The target is an IDEAL domain-containing protein from Bacillaceae.

Target sequence: MALQVGDWVYCVNVHQHTFGWLGFIEWIRPPECSVIFVRTRSNQPTRQERRMLLRYLEPAGIEGDWTSSELDVLINLALDTRDEEWFRDLIRRKGSDWVGNAL

Starting nanobody, numbered sequentially along its chain: QVQLQESGGGLVQAGGSLRLSCAASGYTFRFNAMGWYRQAPGKEREFVAAILNGGRIEYADSVKGRFTISRDNAKNTVYLQMNSLKPEDTAVYYCAAFDFRPPGPSDYWGQGTQVTVSS

The two are predicted to dock like this:
């Protein structure tokens, strides 16, 4: 499955500190890309941009391995940390008939 | 409840081979990664090998060419074939499985199996 800009990804490089961190792809210039990480492996919010090789990334997100309730956990984390940009991205990915769950 | 059970450890002469197995139970999803770590006495646990959900495989430099990881998805089992063993490979070998999904990442570890390589 080819990765694209905007895709949610996990870092799967077992040698890096960011192993298991969750982020999204900001841009791709093969074989590299830029990922904005938003959650650490200890479920702590972050916002770190890292240049990554595409081979160290695996798909994540609602279309793959997340349920709606799991996405809601991340939405609440974005609200708790006042990360407006991340919050809006999560809401956009959850869908267009999102009503009353902006908190 | 997820449980990982290692088997196949033991005593072997240098140059010999062992095959470790790790069976996962109590889990209906594929892990994001499964693999092997090892810990020798007095040292920190170190990475040995892993297989990712997409099939990509990673090895520590110290074991490349000698160890081979494989997976049997039907049995929820990963294997580590260890060839050309050296005394430096002596350690407790731990199976690990990683689930990165919300609400929070979960790391699962086996109890460990002793591998001893005699000179």
């Amino acid at each position: 499955m080819a990765l694209q800009v905007g895709d949610w990804v996990y870092c799967v490089n077992v040698h890096q500190h960011t192993f298991g961190w969750l982020g999204f792809i900001e841009w791709i210039r093969p074989p590299e890309c830029s990922v904005i990480f938003v959650r650490t492996r200890s479920n702590q919010p972050t916002r770190q941009e890292r240049r990554m090789l595409l081979r160290y990334l695996e798909p994540a997100g609602i279309e793959g391995d997340w349920t709606s309730s799991e996405l809601d956990v991340l939405i609440n984390l974005a609200l708790d940390t006042r990360d407006e940009e991340w919050f809006r991205d999560l809401i956009r990915r959850k869908g267009s008939d999102w009503v009353g769950n902006a908190l | 409840q997820v449980q990982l059970q290692e088997s196949g450890g033991g005593l072997v002469q240098a140059g010999g081979s062992l095959r470790l197995s790790c069976a996962a139970s109590g889990y209906t999803f594929r892990f994001n990664a499964m693999g092997w770590y090892r810990q020798a006495p007095g040292k920190e646990r170190e990475f040995v090998a892993a297989i990712l959900n997409g099939g990509r495989i990673e090895y520590a430099d110290s074991v490349k060419g000698r160890f081979t990881i494989s997976r049997d998805n039907a049995k929820n089992t990963v294997y580590l074939q260890m060839n050309s063993l050296k005394p430096e490979d002596t350690a407790v070998y731990y199976c690990a499985a990683f689930d990165f999904r919300p609400p929070g990442p979960s790391d699962y570890w086996g109890q460990g199996t002793q591998v001893t390589v005699s000179s």

Every structure and every change in binding described here comes from computer prediction, with nothing measured in the lab.

The first variant puts glycine in place of Arg101, a residue in the binder's CDR3 loop that rests against the target's Asp65 and Trp66 and forms a salt bridge with its Glu70. On this target, that is a probable wash, so the starting design remains the running best. Glycine gives up those contacts, and the binder's Pro102 and Pro103 lose some packing, while its Phe100 gains a backbone hydrogen bond to target Tyr10. A more flexible loop may recover part of what the side chain supplied.

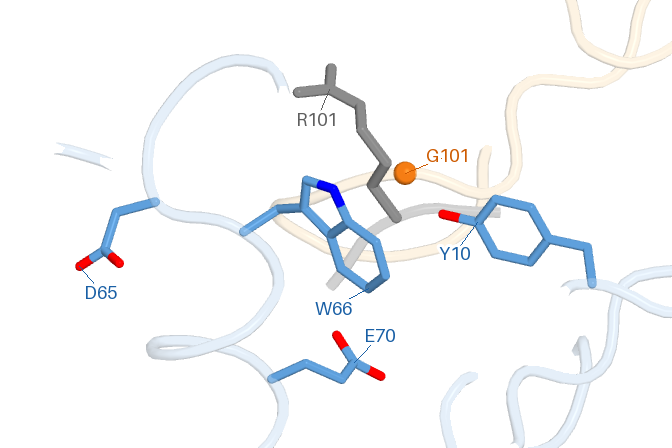
Glycine in place of Arg101, with the old side chain gray, the new residue orange, and target Tyr10, Asp65, Trp66 and Glu70 blue. In every panel, a dashed line is a polar contact in that particular model; a bond that most other predictions lack is treated as absent in the text.

Next come arginine in place of Asn53, glycine in place of Arg101 and threonine in place of Pro103. Asn53, in CDR2, only grazes target Glu58, while Pro103 lies against target Val73 and hydrogen-bonds through its backbone to Asn43. Predicted affinity for this variant goes down. No reliable pose emerges, so contacts cannot explain the drop.

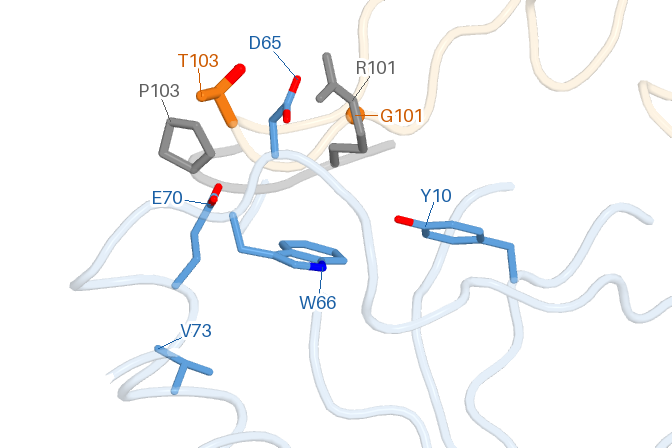
Glycine in place of Arg101 and threonine in place of Pro103, with target Trp66, Glu70 and Val73.

Another variant combines tryptophan in place of Arg56, valine in place of Phe100 and alanine in place of Arg101. Arg56, in CDR2, lies along target Arg55 and Tyr56, and Phe100 covers target Tyr10, Phe19 and Gly20. The computed binding call is a large loss. The binder cannot be placed with confidence. Valine may be too small to cover the aromatic patch, though the other mutations could share the blame.

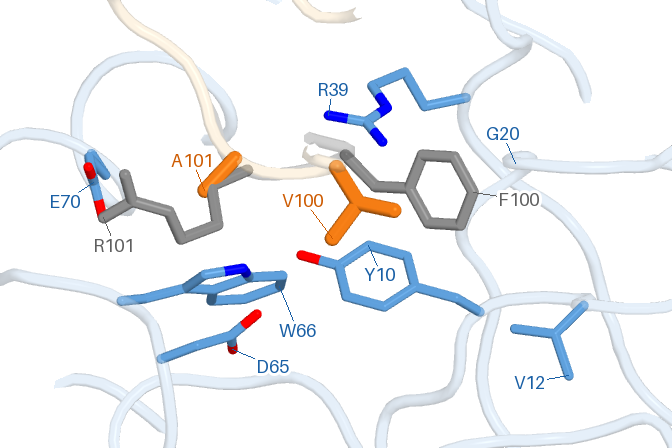
Valine in place of Phe100 and alanine in place of Arg101, overlaid on the earlier pose with target Tyr10, Gly20, Trp66 and Glu70.

Lysine in place of the binder's own Glu58 reverses the charge of a CDR2 residue that just brushes target Val14 and Tyr56. The result is a probable impairment, and a severe one. There is no dependable pose, but a positive charge near target Arg55, which already has binder Arg56 beside it, could be repelled.

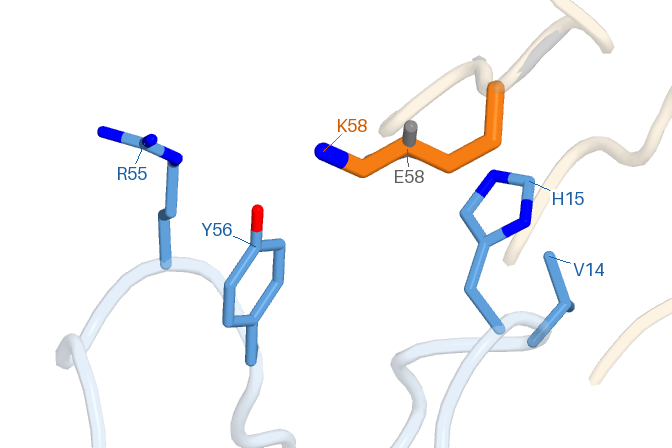
Lysine in place of binder Glu58, overlaid on the earlier pose with target Val14, His15, Arg55 and Tyr56.

Serine in place of Asn53, tryptophan in place of Tyr59 and threonine in place of Pro103 arrive together. The two CDR2 residues make only glancing contact, with target Glu58 and His15 respectively, and Pro103 meets target Asn43 and Val73. Predicted affinity goes up, and this variant becomes the running best.

Ser53 now hydrogen-bonds to target Glu58, as does Asn32 in CDR1. Thr103 rests on target Glu70, and Trp59 still hardly reaches His15. Binder Glu58 gains a hydrogen bond to target Tyr56 and Arg101 gains one to the backbone of target Asp65, although Phe100 loses its bond to target Arg39. The richer polar network plausibly helps, but no single mutation can take the credit.

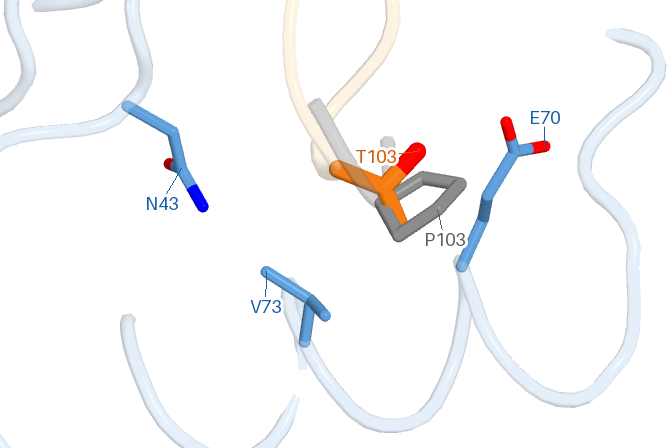
Threonine in place of Pro103, with target Asn43, Glu70 and Val73.

Onto this design go histidine in place of Tyr27, tyrosine in place of Leu52 and tyrosine in place of Pro102. Tyr27, in CDR1, has no lasting contact, Leu52 skims target Val12 and Val14, and Pro102 nestles among target Trp66, Glu70, Val73 and Leu74. The predicted binding call is a heavy loss. With no trustworthy pose, one can only suspect that tyrosine is too bulky for the space around Leu52 or Pro102.

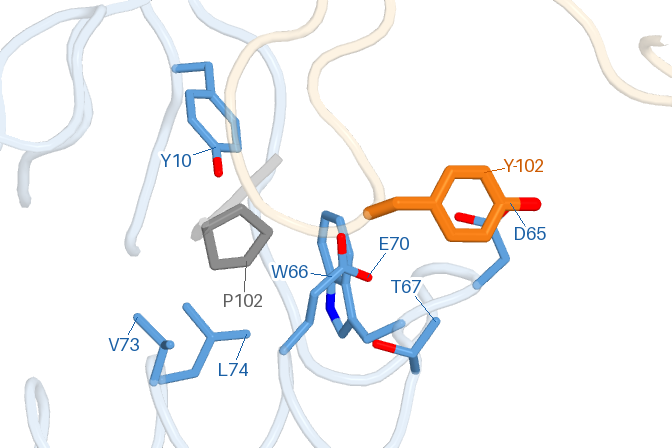
Tyrosine in place of Pro102, overlaid on the earlier pose with target Trp66, Glu70, Val73 and Leu74.

The next variant has phenylalanine in place of Tyr27, aspartate in place of Ser53 and histidine in place of Phe98. Ser53 bonds to target Glu58, and Phe98, in CDR3, leans on target Phe19 and Arg41. Together they are a probable impairment. Asp53 loses the hydrogen bond, His98 keeps only the Phe19 contact, and Phe27 stays out of the interface. Setting one carboxylate beside another is a likely cost, and the smaller, more polar ring at 98 may be another.

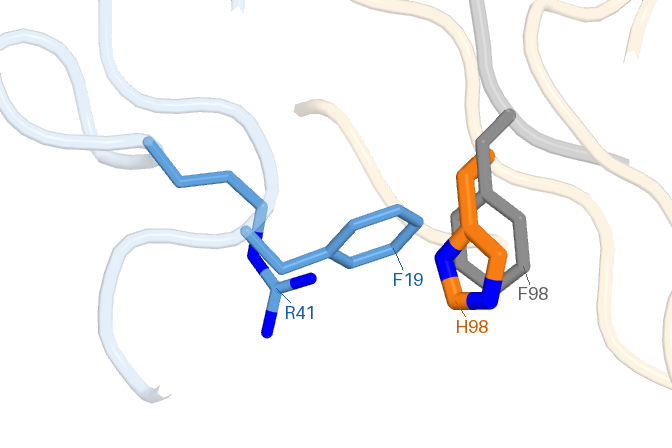
Histidine in place of Phe98, with target Phe19 and Arg41.

Now take valine in place of Asn32, glutamine in place of Arg56 and tryptophan in place of Phe98. Asn32 hydrogen-bonds to target Glu58 and Arg56 to the backbone of target Arg55, while Phe98 sits on Phe19. Predicted affinity falls sharply. The pose is uncertain, but valine's side chain cannot hydrogen-bond, and tryptophan may crowd its site.

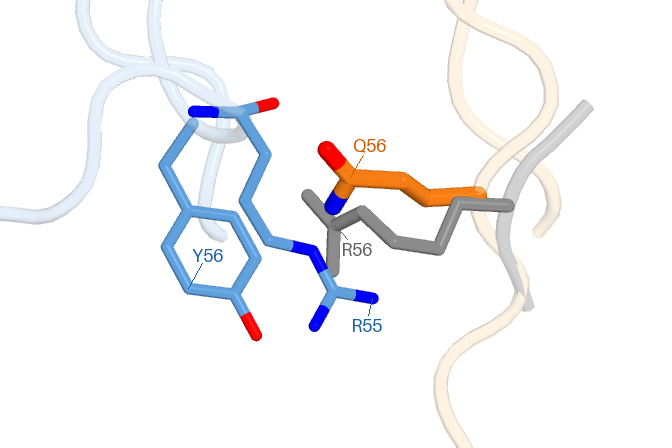
Glutamine in place of Arg56, with target Arg55 and Tyr56.

Tyrosine in place of Thr103 changes a single CDR3 residue that rests on Glu70 in the target's helix. The modelled binding call is a large loss. Tyrosine reaches both Glu70 and Val73, but across the interface Asn32 loses its bond to target Glu58, and binder Arg56 and Glu58 lose contacts with target Tyr56. The big ring may shift the whole binder, gaining local packing at the expense of the other loops.

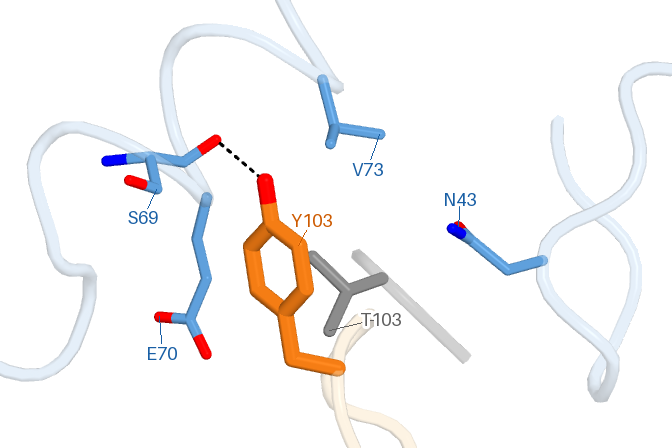
Tyrosine in place of Thr103, with target Asn43, Ser69, Glu70 and Val73.

Glutamine in place of Arg56, asparagine in place of Phe100 and arginine in place of Thr103 alter residues facing target Arg55, the Tyr10 and Phe19 patch, and Glu70, respectively. This is a probable impairment, and a large one. No convincing pose is found. A small polar amide is likely a poor substitute for the ring at 100, though its effect is not isolated.

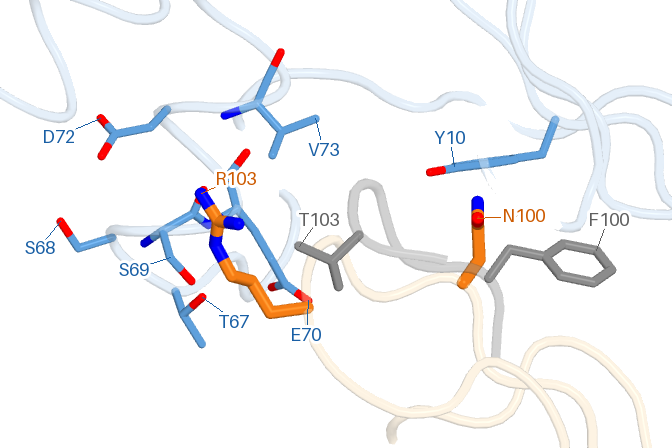
Asparagine in place of Phe100 and arginine in place of Thr103, overlaid on the earlier pose with target Tyr10, Glu70 and Val73.

Within CDR3, the next variant uses lysine in place of Arg101, valine in place of Pro102 and glutamate in place of Asp107. Arg101 forms salt bridges with target Asp65 and Glu70, Pro102 sits between target Trp66 and the helix, and Asp107 pairs with target Arg41. Predicted affinity goes down. Glu107 keeps its salt bridge, but Lys101 has only a backbone bond to target Tyr10, and Val102 moves to target Leu22, Ala60 and Ile62 while still touching Leu74. The new packing apparently does not repay what the rearranged loop gives up.

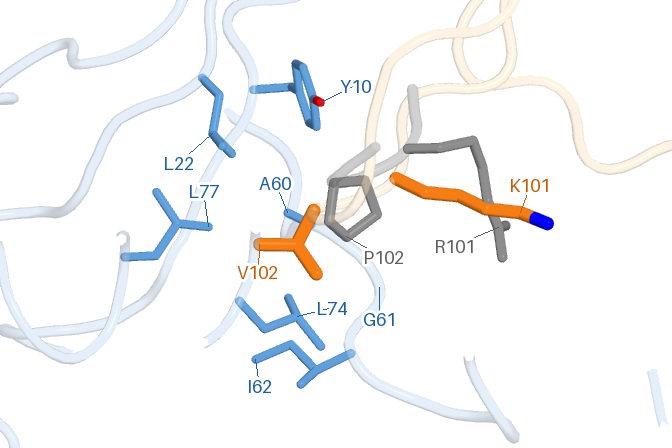
Valine in place of Pro102 and lysine in place of Arg101, with the old binder overlaid on the new pose beside target Tyr10, Leu22, Ala60, Ile62 and Leu74.

Tyrosine in place of Phe100 adds just a hydroxyl to the ring covering target Tyr10, Phe19 and Gly20. The computed binding call is a steep loss. The binder no longer has a well-defined pose. The site may be too snug for the hydroxyl, or may bury it without a hydrogen-bonding partner.

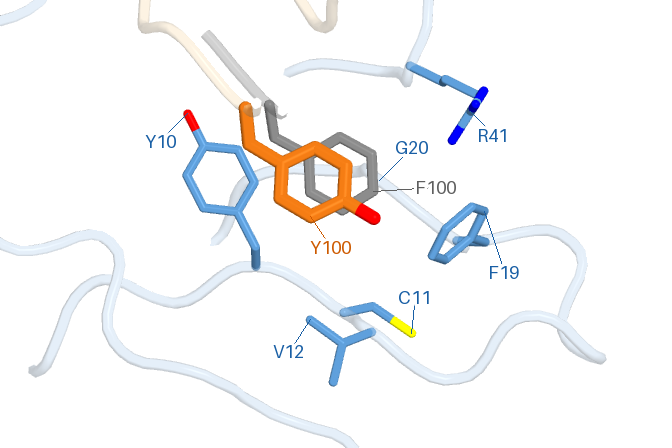
Tyrosine in place of Phe100, with target Tyr10, Val12, Phe19 and Gly20.

Tyrosine in place of Phe100 appears again, alongside threonine in place of Glu58 and isoleucine in place of Thr103. Binder Glu58 hydrogen-bonds to target His15 and Tyr56 in the running best, and Thr103 touches target Glu70. The probable effect is a major impairment. Again the pose is unresolved. The tyrosine alone could account for this, so little can be learned about its companions.

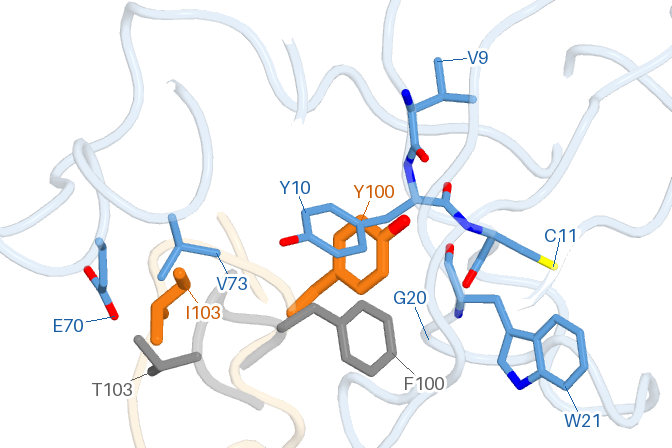
Tyrosine in place of Phe100 and isoleucine in place of Thr103, overlaid on the earlier pose with target Tyr10, Gly20, Glu70 and Val73.

Alanine in place of Pro105 changes a CDR3 residue lying against target Arg41. Predicted affinity goes up, and the mutation joins the running best. Ala105 keeps the packing and adds a backbone-to-backbone hydrogen bond with Arg41. Proline has no amide hydrogen and restricts the chain, so replacing it plausibly allows this pairing. Phe100 also reaches target Val12, and the backbone of Arg101 bonds to target Tyr10. In exchange, Arg56 and Pro102 lose their bonds to target Arg55 and Asn43, and Thr103 leaves Glu70.

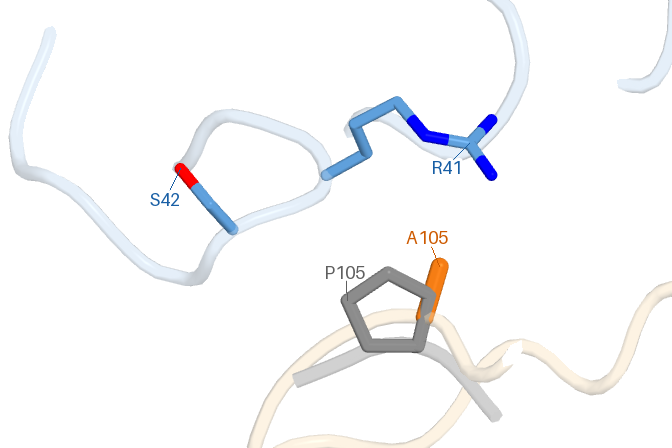
Alanine in place of Pro105, with target Arg41 and Ser42.

Lysine in place of Arg101 now comes alone. The arginine lies on target Trp66, forms a salt bridge with Glu70, and has hydrogen bonds to Tyr10 and the Asp65 backbone. The predicted binding call is a large loss. Lysine keeps the packing and the salt bridge but neither hydrogen bond, and extra packing elsewhere does not compensate. Glycine was tolerated in the starting design, which lacked those bonds, so arginine's value may depend on the loop around it.

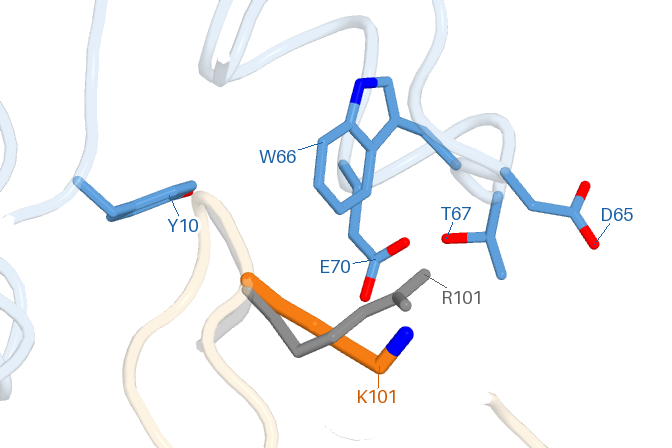
Lysine in place of Arg101, with target Tyr10, Asp65, Trp66 and Glu70.

Another variant brings arginine in place of Ser53, tyrosine in place of Phe98 and leucine in place of Pro102. The old residues meet target Glu58, Phe19, and Trp66 with the adjoining helix, respectively. This is a probable impairment, by a wide margin. Yet Arg53 forms a salt bridge with target Glu58, Tyr98 stays on Phe19, and Leu102 adds contacts with target Leu22 and Tyr10. The cost may lie next door, where Arg101 loses its hold on target Asp65 and Trp66.

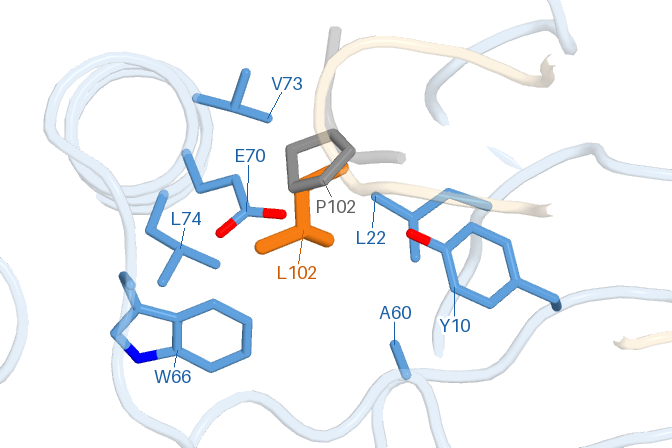
Leucine in place of Pro102, with target Tyr10, Leu22, Trp66, Glu70, Val73 and Leu74.

Isoleucine in place of Phe98 swaps the ring on target Phe19 for a branched aliphatic side chain. Predicted affinity drops steeply. Isoleucine still touches Phe19 and binder Glu58 picks up target Val14, but Asn32 loses its bond to target Glu58. The flat ring may help position the neighboring loops, though these contacts hardly explain so large an effect.

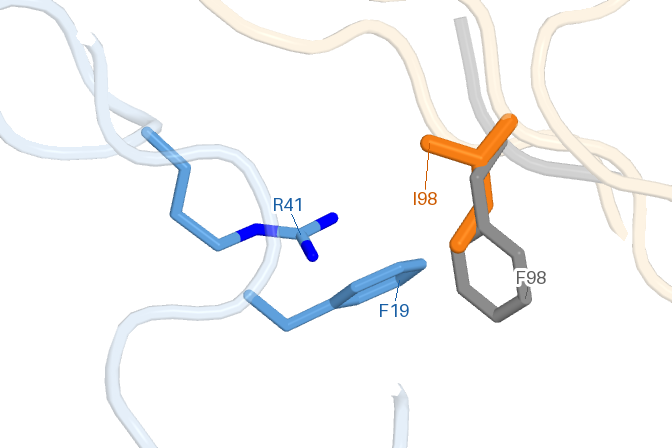
Isoleucine in place of Phe98, with target Phe19 and Arg41.

The best design overall carries serine in place of Asn53, tryptophan in place of Tyr59, threonine in place of Pro103 and alanine in place of Pro105. Its predicted binding is far better than that of the starting design, with moderate confidence in the modelled interface.

Final sequence: QVQLQESGGGLVQAGGSLRLSCAASGYTFRFNAMGWYRQAPGKEREFVAAILSGGRIEWADSVKGRFTISRDNAKNTVYLQMNSLKPEDTAVYYCAAFDFRPTGASDYWGQGTQVTVSS

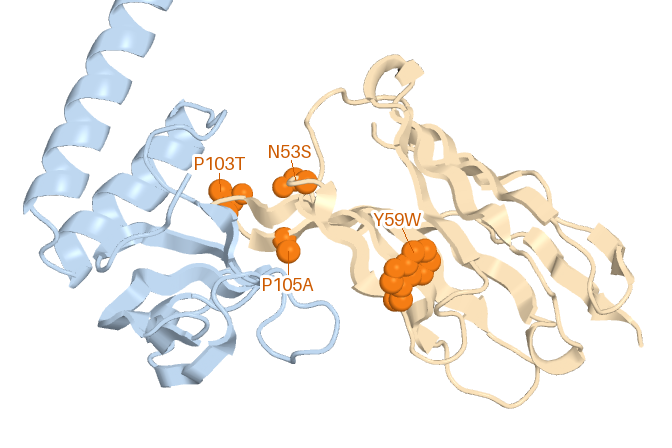
The whole final complex, with the target pale blue, the binder pale orange, and side chains that differ from the start as orange spheres.

Against this target, the predictions favor a closely fitted CDR3. That means phenylalanine at 98 against target Phe19, and phenylalanine at 100 over target Tyr10, Val12, Phe19 and Gly20. Arginine at 101 and proline at 102 engage target Trp66 and the helix, while alanine at 105 and an acidic residue at 107 hold target Arg41 by its backbone and its charge.

Outside that loop, they favor small hydrogen-bond donors, Asn32 and Ser53, facing target Glu58, and a glutamate at binder position 58 facing target Tyr56. Binder Phe47, Leu52 and Arg56 add packing on target Val14, Val12 and Arg55, respectively, though none is tested alone.

The clearest things to avoid are lysine at 58, isoleucine at 98, tyrosine at 100, a bulky ring at 103 and, in the final loop, lysine at 101. Even conservative swaps can be costly in these predictions, and a new local contact is worth little if it disturbs the hydrogen bonds elsewhere in the interface.